A helical minibinder against a bacterial S-adenosylmethionine decarboxylase

The target, S-adenosylmethionine decarboxylase, had this sequence: MNSIQTQLDPKASMNQTAPWGQSVAIDCYRCDIARITDADQIKDFTAQLIELIDMKAFGPCHVVHFGEEPRVEGFSMFQLIETSCISAHFANQTAAAYIDIFSCKAFDAATAADFCQTFFKAEAVNVQALTRR

The starting binder, 94 residues long, had this sequence: GAGLLSESDRRREEFLEELREFRRQVEQVSEMLRRMLRIAAPFLGNEGDYEALRRVIDSVFSQLKKRTDNPANQGKVLKAKNEQYAYLDRLWAQ

Co-folded model of the target and the binder:
């Protein structure tokens, strides 16, 4: 008999409380260089992603270009949404995109990942999801 | 009474939950911003790159401040912004 399974009561408490949010990291590999090096494409991607996951943008979409030489050139993006934020980094040399979505409103991680892969024409994707409480 | 269930008790708990939810949001935005800054740091080649990231920090926390009227939560936003500046400065000094 395990009476300290009164931690079942804390688990029951946690189960009675809906998750506060979801965090998803989507890493895209061997992306189309043209798409990850175009600030307007990155802004368009972000707007489409927000619509796809039924969120709403809050404030501007920040796209910052780094590096003056092609070998170190890359972009970062940060976008607040009403339910939290989306961020991304695009590395030219490795043709990779690292996209992070956090929202306190539920969204379908697989749908978001499929969209990222399609938009950037990535050959492979790694997805990690974490429920926030 | 500890056992009392009243309208004022329900309102108070809703208010406290709202405060907690906003603070979680600030923490998560801060964590994601720090990740973006850390990933971007090897690519910072000049002061223009640094200044661009400072402007992102400024904008993000200015917008977060608009999400709350509560002075304690506005204080949390300011504190989080200053922590991001300090973090960016540490990355830039490397």
């Amino acid at each position: 008999m395990n009476s300290i399974q009164t931690q079942l009561d804390p688990k029951a408490s946690m189960n009675q409380t809906a998750p506060w949010g979801q965090s998803v990291a989507i890493d895209c590999y061997r992306c189309d260089i043209a798409r990850i090096t175009d600030a307007d494409q990155i802004k368009d991607f972000t707007a489409q992603l927000i619509e796809l996951i039924d969120m709403k943008a809050f404030g501007p979409c920040h796209v910052v270009h780094f590096g003056e030489e092609p070998r170190v050139e890359g972009f970062s993006m940060f976008q607040l949404i009403e339910t939290s934020c989306i961020s991304a980094h695009f590395a030219n040399q490795t043709a990779a995109a690292y996209i992070d979505i956090f929202s306190c409103k539920a969204f379908d991680a697989a749908t978001a990942a499929d969209f990222c892969q399609t938009f950037f024409k990535a050959e492979a994707v790694n997805v990690q999801a974490l429920t926030r409480r | 009474g500890a056992g009392l269930l009243s309208e004022s008790d329900r309102r108070r708990e809703e208010f406290l939950e709202e405060l907690r939810e906003f603070r979680r949001q600030v923490e998560q935005v801060s964590e994601m911003l720090r990740r973006m800054l850390r990933i971007a740091a090897p690519f910072l080649g000049n002061e223009g790159d640094y200044e661009a990231l400072r402007r992102v920090i400024d904008s993000v926390f200015s917008q977060l401040k608009k999400r709350t009227d509560n002075p304690a939560n506005q204080g949390k936003v300011l504190k989080a912004k200053n922590e991001q500046y300090a973090y960016l400065d540490r990355l830039w000094a490397q």

The site was a face of strands carrying target residues W20, F66, F78, H89 and F102, bordered by loops bearing F58, E68 and E82. Two binder helices and their connecting loop lay across it. Each candidate was made by mutating the running best binder and was compared with it. All structures and outcomes were computed, and none was measured by experiment.

The first candidate carried A52N, in the second helix, where alanine grazed target V64. Modelling suggested that recognition was unaffected. Asparagine found no lasting partner, consistent with a peripheral position, and the starting design remained the running best.

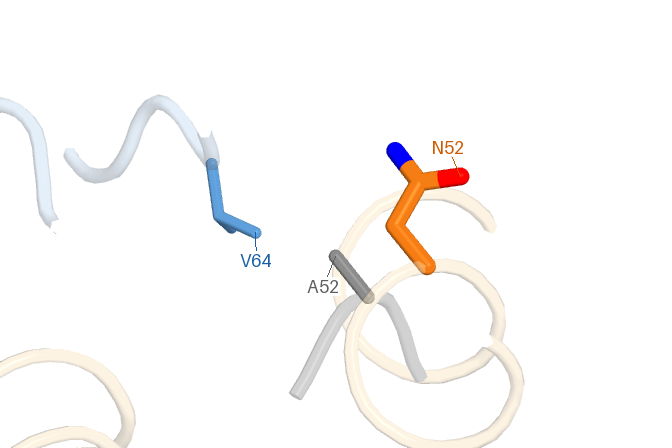
A52N beside target V64, with the old side chain gray, the new one orange and target residues blue. Dashes in these pictures mark polar contacts in a single prediction; some don't hold up in repeat predictions, and the text doesn't count them.

V29I+M36R altered the first helix, where valine rested on target F78, L80 and C85, and methionine on S76 and F78. Introducing the pair sharply decreased predicted affinity. Isoleucine added target S84, while arginine left F78 to hydrogen-bond with S87 and form a salt bridge with D100. Trading a nonpolar contact for a possibly buried charge may have been costly, although neither mutation was tested alone.

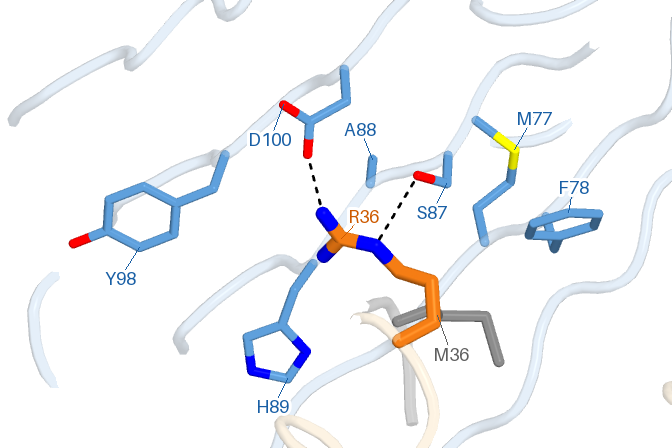
M36R among target F78, S87, A88 and D100.

R67F replaced a second-helix arginine that lay against target F58 and E82 and hydrogen-bonded to the backbone of I81. The computed verdict for binding was impairment. Phenylalanine retained only F58, and its rigid ring probably suited this partly polar loop poorly.

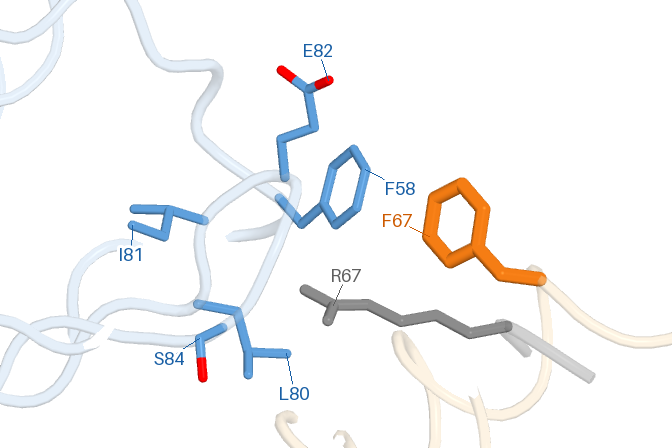
R67F near target F58, I81 and E82.

V29L returned to the valine seated on target F78, L80 and C85. Under this mutation, predicted affinity went down. Leucine lost F78, and binder Q63 and L64 both lost target L80. Branching one carbon farther from the backbone apparently disturbed the fit of both helices.

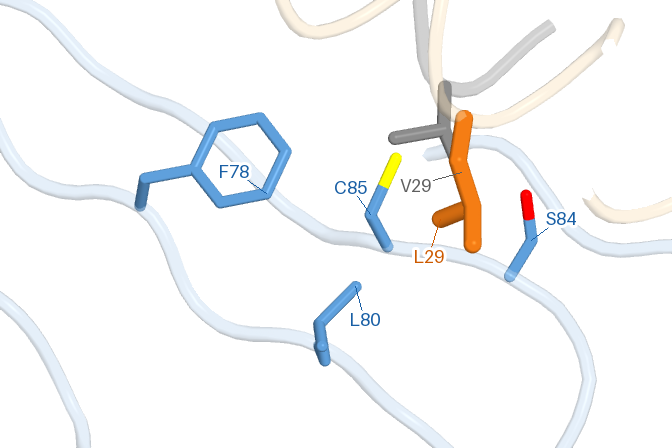
V29L with target F78, L80 and C85.

L33T+F43Y changed a first-helix leucine touching target F78 and a phenylalanine touching F66, V72 and H89. The predicted consequence for complex formation was a loss. The binder shifted, threonine made no stable contact, and tyrosine gave up F66. Weaker nonpolar cover of target F78 was a plausible cause, but the tyrosine could also have contributed.

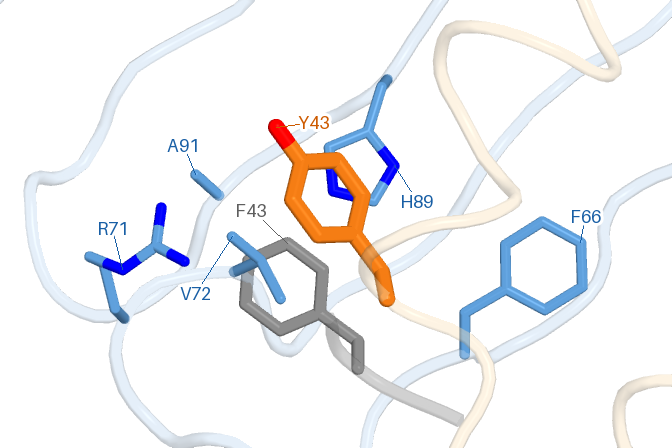
F43Y near target F66, V72 and H89.

V56L enlarged a second-helix valine resting on target H62. The model suggested no real effect on recognition. Leucine reached target F78 as well, but binder Q63 and L64 lost target L80, so gains and losses may have cancelled. The mutation was not retained.

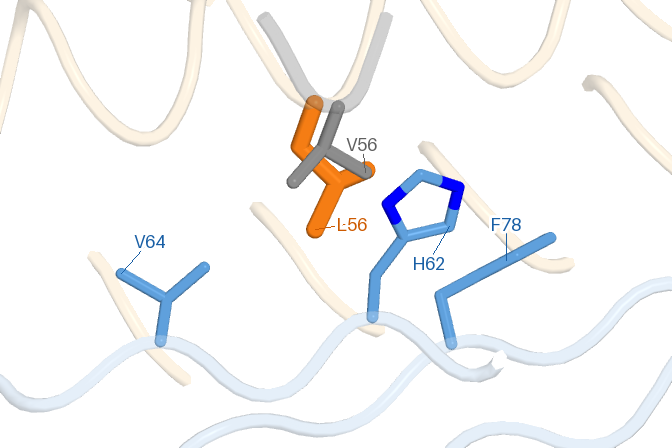
V56L with target H62, V64 and F78.

Q28D+K66S replaced a first-helix glutamine lying on target W20 and F102 and a second-helix lysine that brushed F58. Introducing both left predicted affinity about the same, and neither was kept. Aspartate gained a hydrogen bond to target S84 and a salt bridge with R132 but lost W20, while serine remained marginal. The polar gains perhaps only repaid the lost aromatic contact and the cost of shedding water.

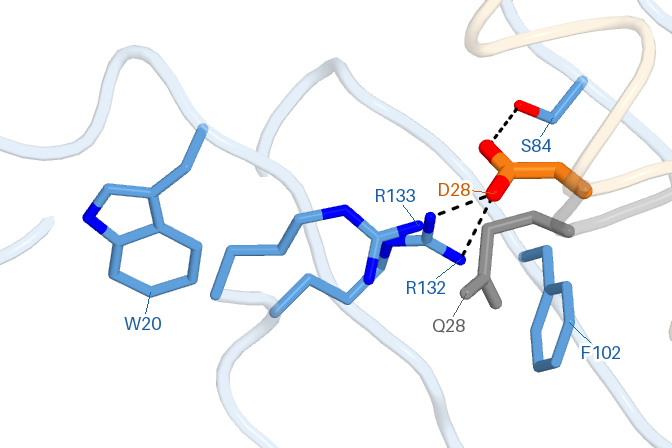
Q28D among target W20, S84, F102 and R132.

L33A+A52G shortened the leucine on target F78 and the alanine at the fringe of V64. The modelled verdict was weaker binding. Alanine 33 scarcely reached target F78, and binder V29 lost target F78 and C85. An underfilled interface was a likely reason, though glycine may also have loosened the second helix.

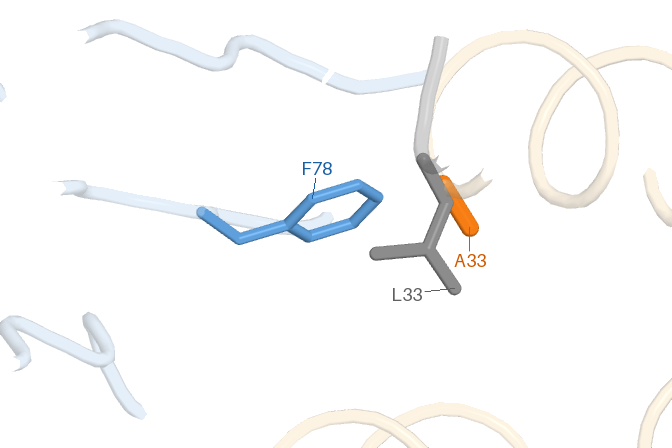
L33A opposite target F78.

R24M exchanged a first-helix arginine that leaned on target W20. Predicted affinity held steady, and the running best stood. Methionine preserved the contact, suggesting that a long, flexible chain served here with or without a charge.

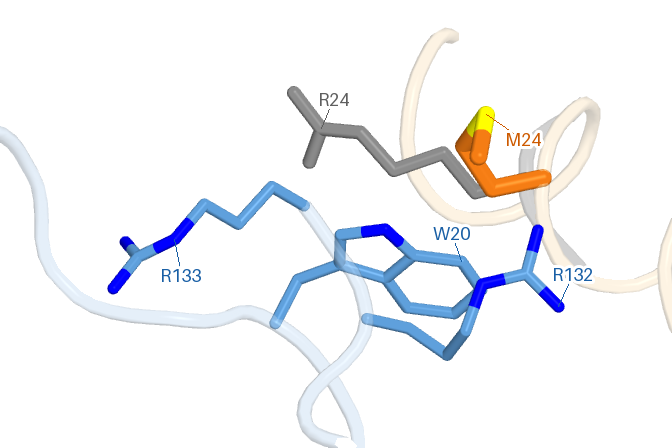
R24M near target W20, R132 and R133.

I39L changed an isoleucine that met target H89 late in the first helix. The computed consequence for complex formation was a gain. Leucine still met H89, and binder F43 now reached target E73. These small differences did not clearly explain the result, although leucine generally suits a helix better than isoleucine. This candidate became the running best.

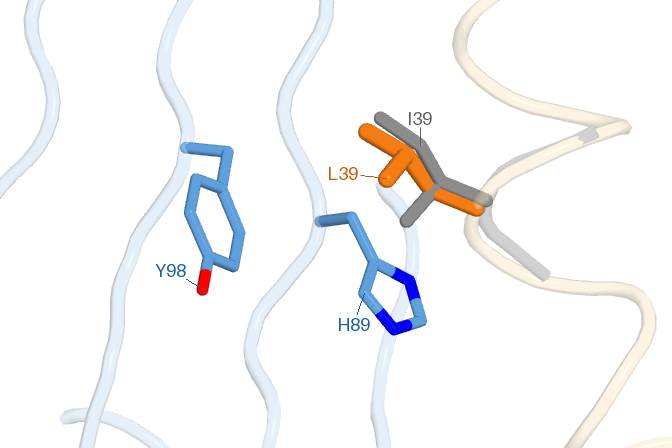
I39L beside target H89 and Y98.

R67M revisited the arginine that touched target F58 and E82, and now hydrogen-bonded to the backbones of I81 and E82. Modelling indicated essentially unchanged recognition, and arginine was kept. Methionine contacted only F58, as phenylalanine had. The hydrogen bonds therefore seemed dispensable, and the earlier penalty more probably reflected the ring's shape or rigidity.

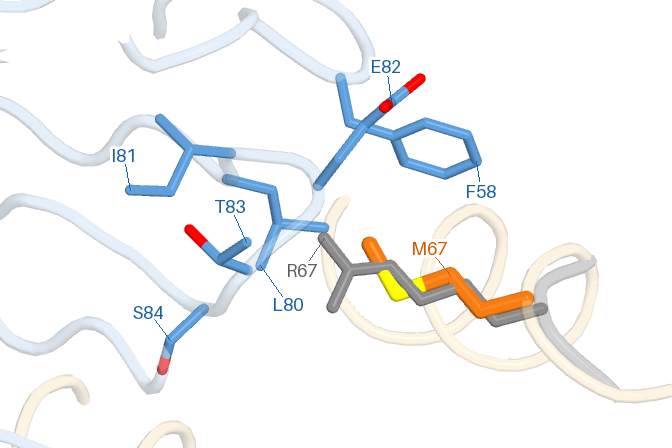
R67M with target F58, I81 and E82.

Q28W+V60Q altered the glutamine on target F102 and a second-helix valine on F78 and L80. Introducing them greatly decreased predicted affinity. The binder moved, with tryptophan against target W20, T83 and C104. Glutamine 60 kept only L80, and binder V29 lost target F78 and C85. Either added bulk at the rim or an amide on the nonpolar patch could have driven the displacement.

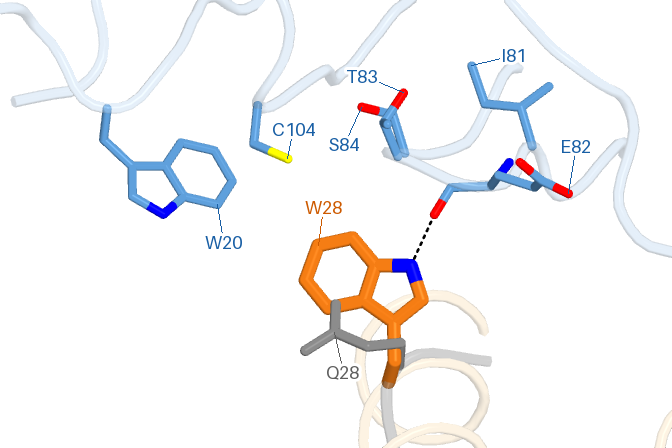
Q28W near target W20, E82, T83 and C104, with the old binder laid onto the new pose.

A40L enlarged a first-helix alanine that sat against target F66. The computed verdict was severe impairment of binding. Leucine touched both F66 and S76, so the contacts alone did not account for the loss. The space probably accommodated little more than a methyl group.

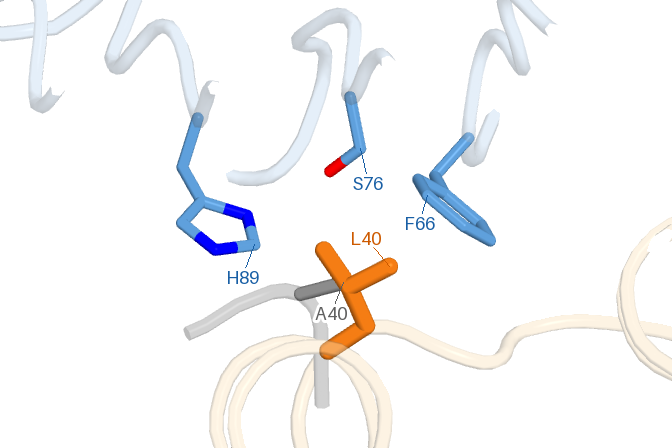
A40L among target F66, S76 and H89.

D49W replaced an aspartate, early in the second helix, that also bordered target F66. Under this mutation, predicted affinity fell steeply. Tryptophan contacted F66, but binder L44 no longer did, suggesting that the large ring displaced a useful neighbour.

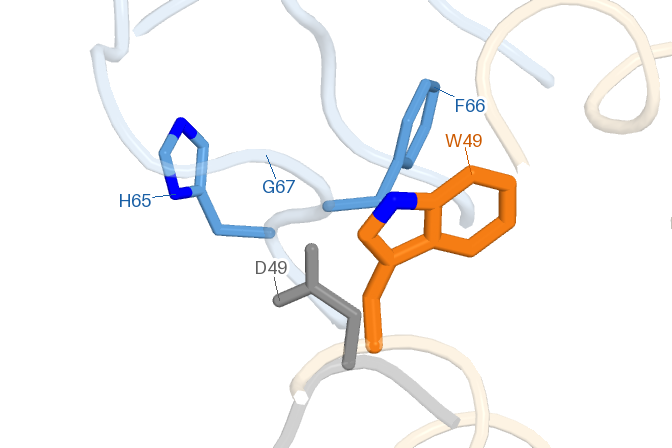
D49W beside target H65, F66 and G67.

R24I+A52H changed the arginine on target W20 and the alanine barely reaching V64. The predicted consequence was less favorable complex formation. Isoleucine kept W20 and histidine settled against V64, leaving no lost contact to explain the decline. Both positions had tolerated other residues, and the effect could not be assigned to either.

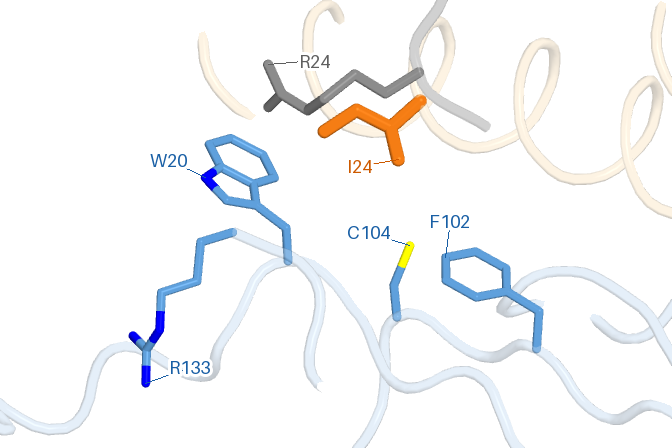
R24I near target W20, F102 and C104.

V29I+F43S altered the valine on target F78, L80 and C85, together with the phenylalanine then touching F66, V72, E73, H89 and A91. The model suggested enhanced recognition. Isoleucine kept valine's partners and added S84. Serine gave up most of the ring's contacts but retained F66 and an existing backbone hydrogen bond with G67, and it gained a hydrogen bond to the backbone of V72. Fuller packing, a better fit to the loop, or both may have helped. Both mutations entered the running best, and the result made M36R the likelier cause of the earlier loss involving V29I.

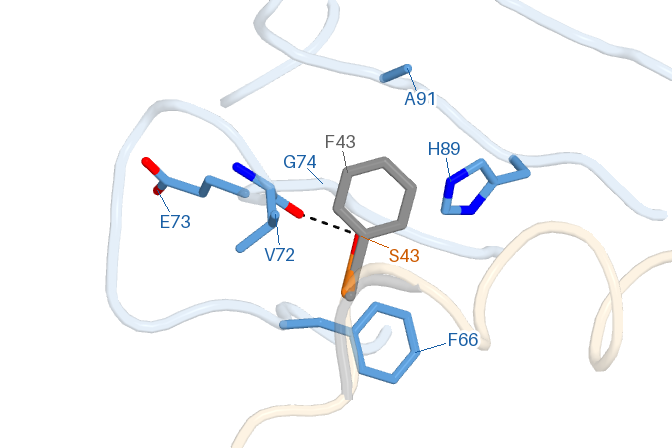
F43S among target F66, V72, E73 and H89.

G45T replaced a glycine in the binder's connecting loop that skimmed target E68. Introducing it left predicted affinity effectively unchanged. Threonine hydrogen-bonded to the E68 backbone, but a bond at this edge probably offered little over bonding to water. Glycine was retained.

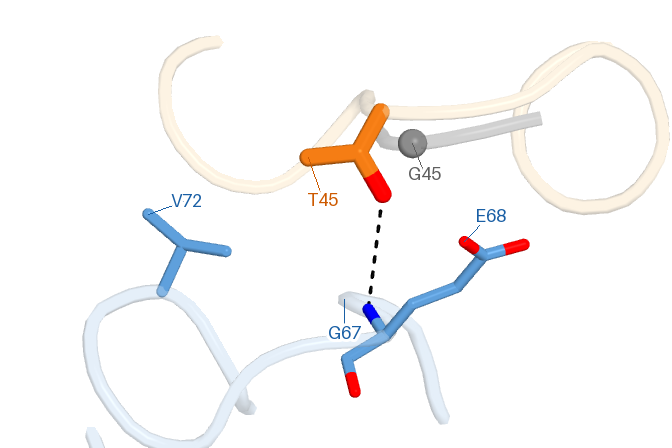
G45T with target G67, E68 and V72.

L39I+Q63R changed the leucine that touched target H89 and hydrogen-bonded to it through the backbone, along with a second-helix glutamine lying across F58, G59, P60 and L80. The modelled verdict was much weaker binding, and the pair was discarded. Isoleucine lost the hydrogen bond, and arginine lost P60. Reversing the favorable I39L presumably contributed, and the longer, charged arginine may have added to the loss.

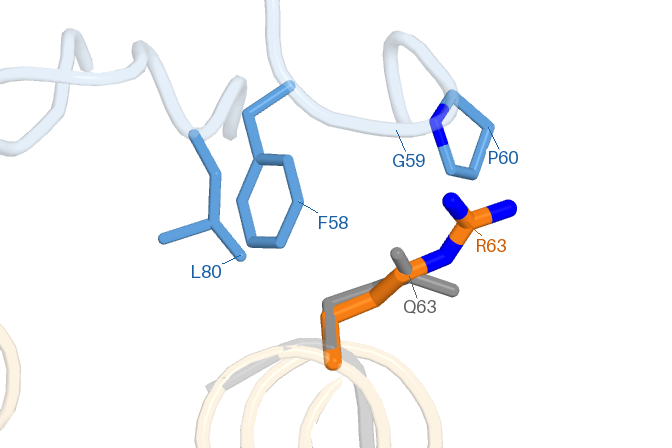
Q63R against target F58, G59, P60 and L80.

The best design overall carried V29I+I39L+F43S. It was predicted to bind better than the start, with a confidently modelled interface, and had this sequence: GAGLLSESDRRREEFLEELREFRRQVEQISEMLRRMLRLAAPSLGNEGDYEALRRVIDSVFSQLKKRTDNPANQGKVLKAKNEQYAYLDRLWAQ

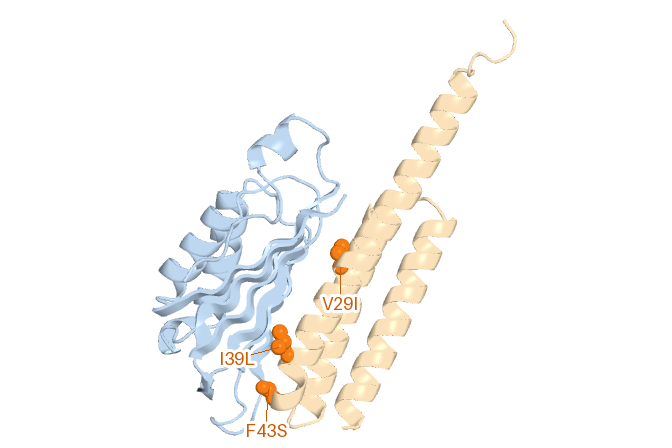
The final complex, with the target pale blue, the binder pale orange and the side chains that differ from the start as orange spheres.

The predictions favored close-fitting nonpolar side chains over target F78, L80 and C85, supplied by binder I29, L33, M36, V60 and L64. Position 29 suited valine or isoleucine better than leucine, and every candidate that shrank L33 or made M36 or V60 polar fared worse, always with a second mutation present. Binder M32 and R35, never varied, bridged target C85 to F102 and paired with D100, respectively.

Near target F66 and H89, the models favored leucine at binder position 39, alanine at 40 and aspartate over tryptophan at 49. Serine at 43 did well in the company of I29. At the rim, flexible arginine or methionine served at 24 and 67, and glutamine remained the supported choice at 63. The predictions argued against bulk around target F66, against a rigid ring at binder position 67, and against expecting an extra hydrogen bond or salt bridge to improve binding by itself.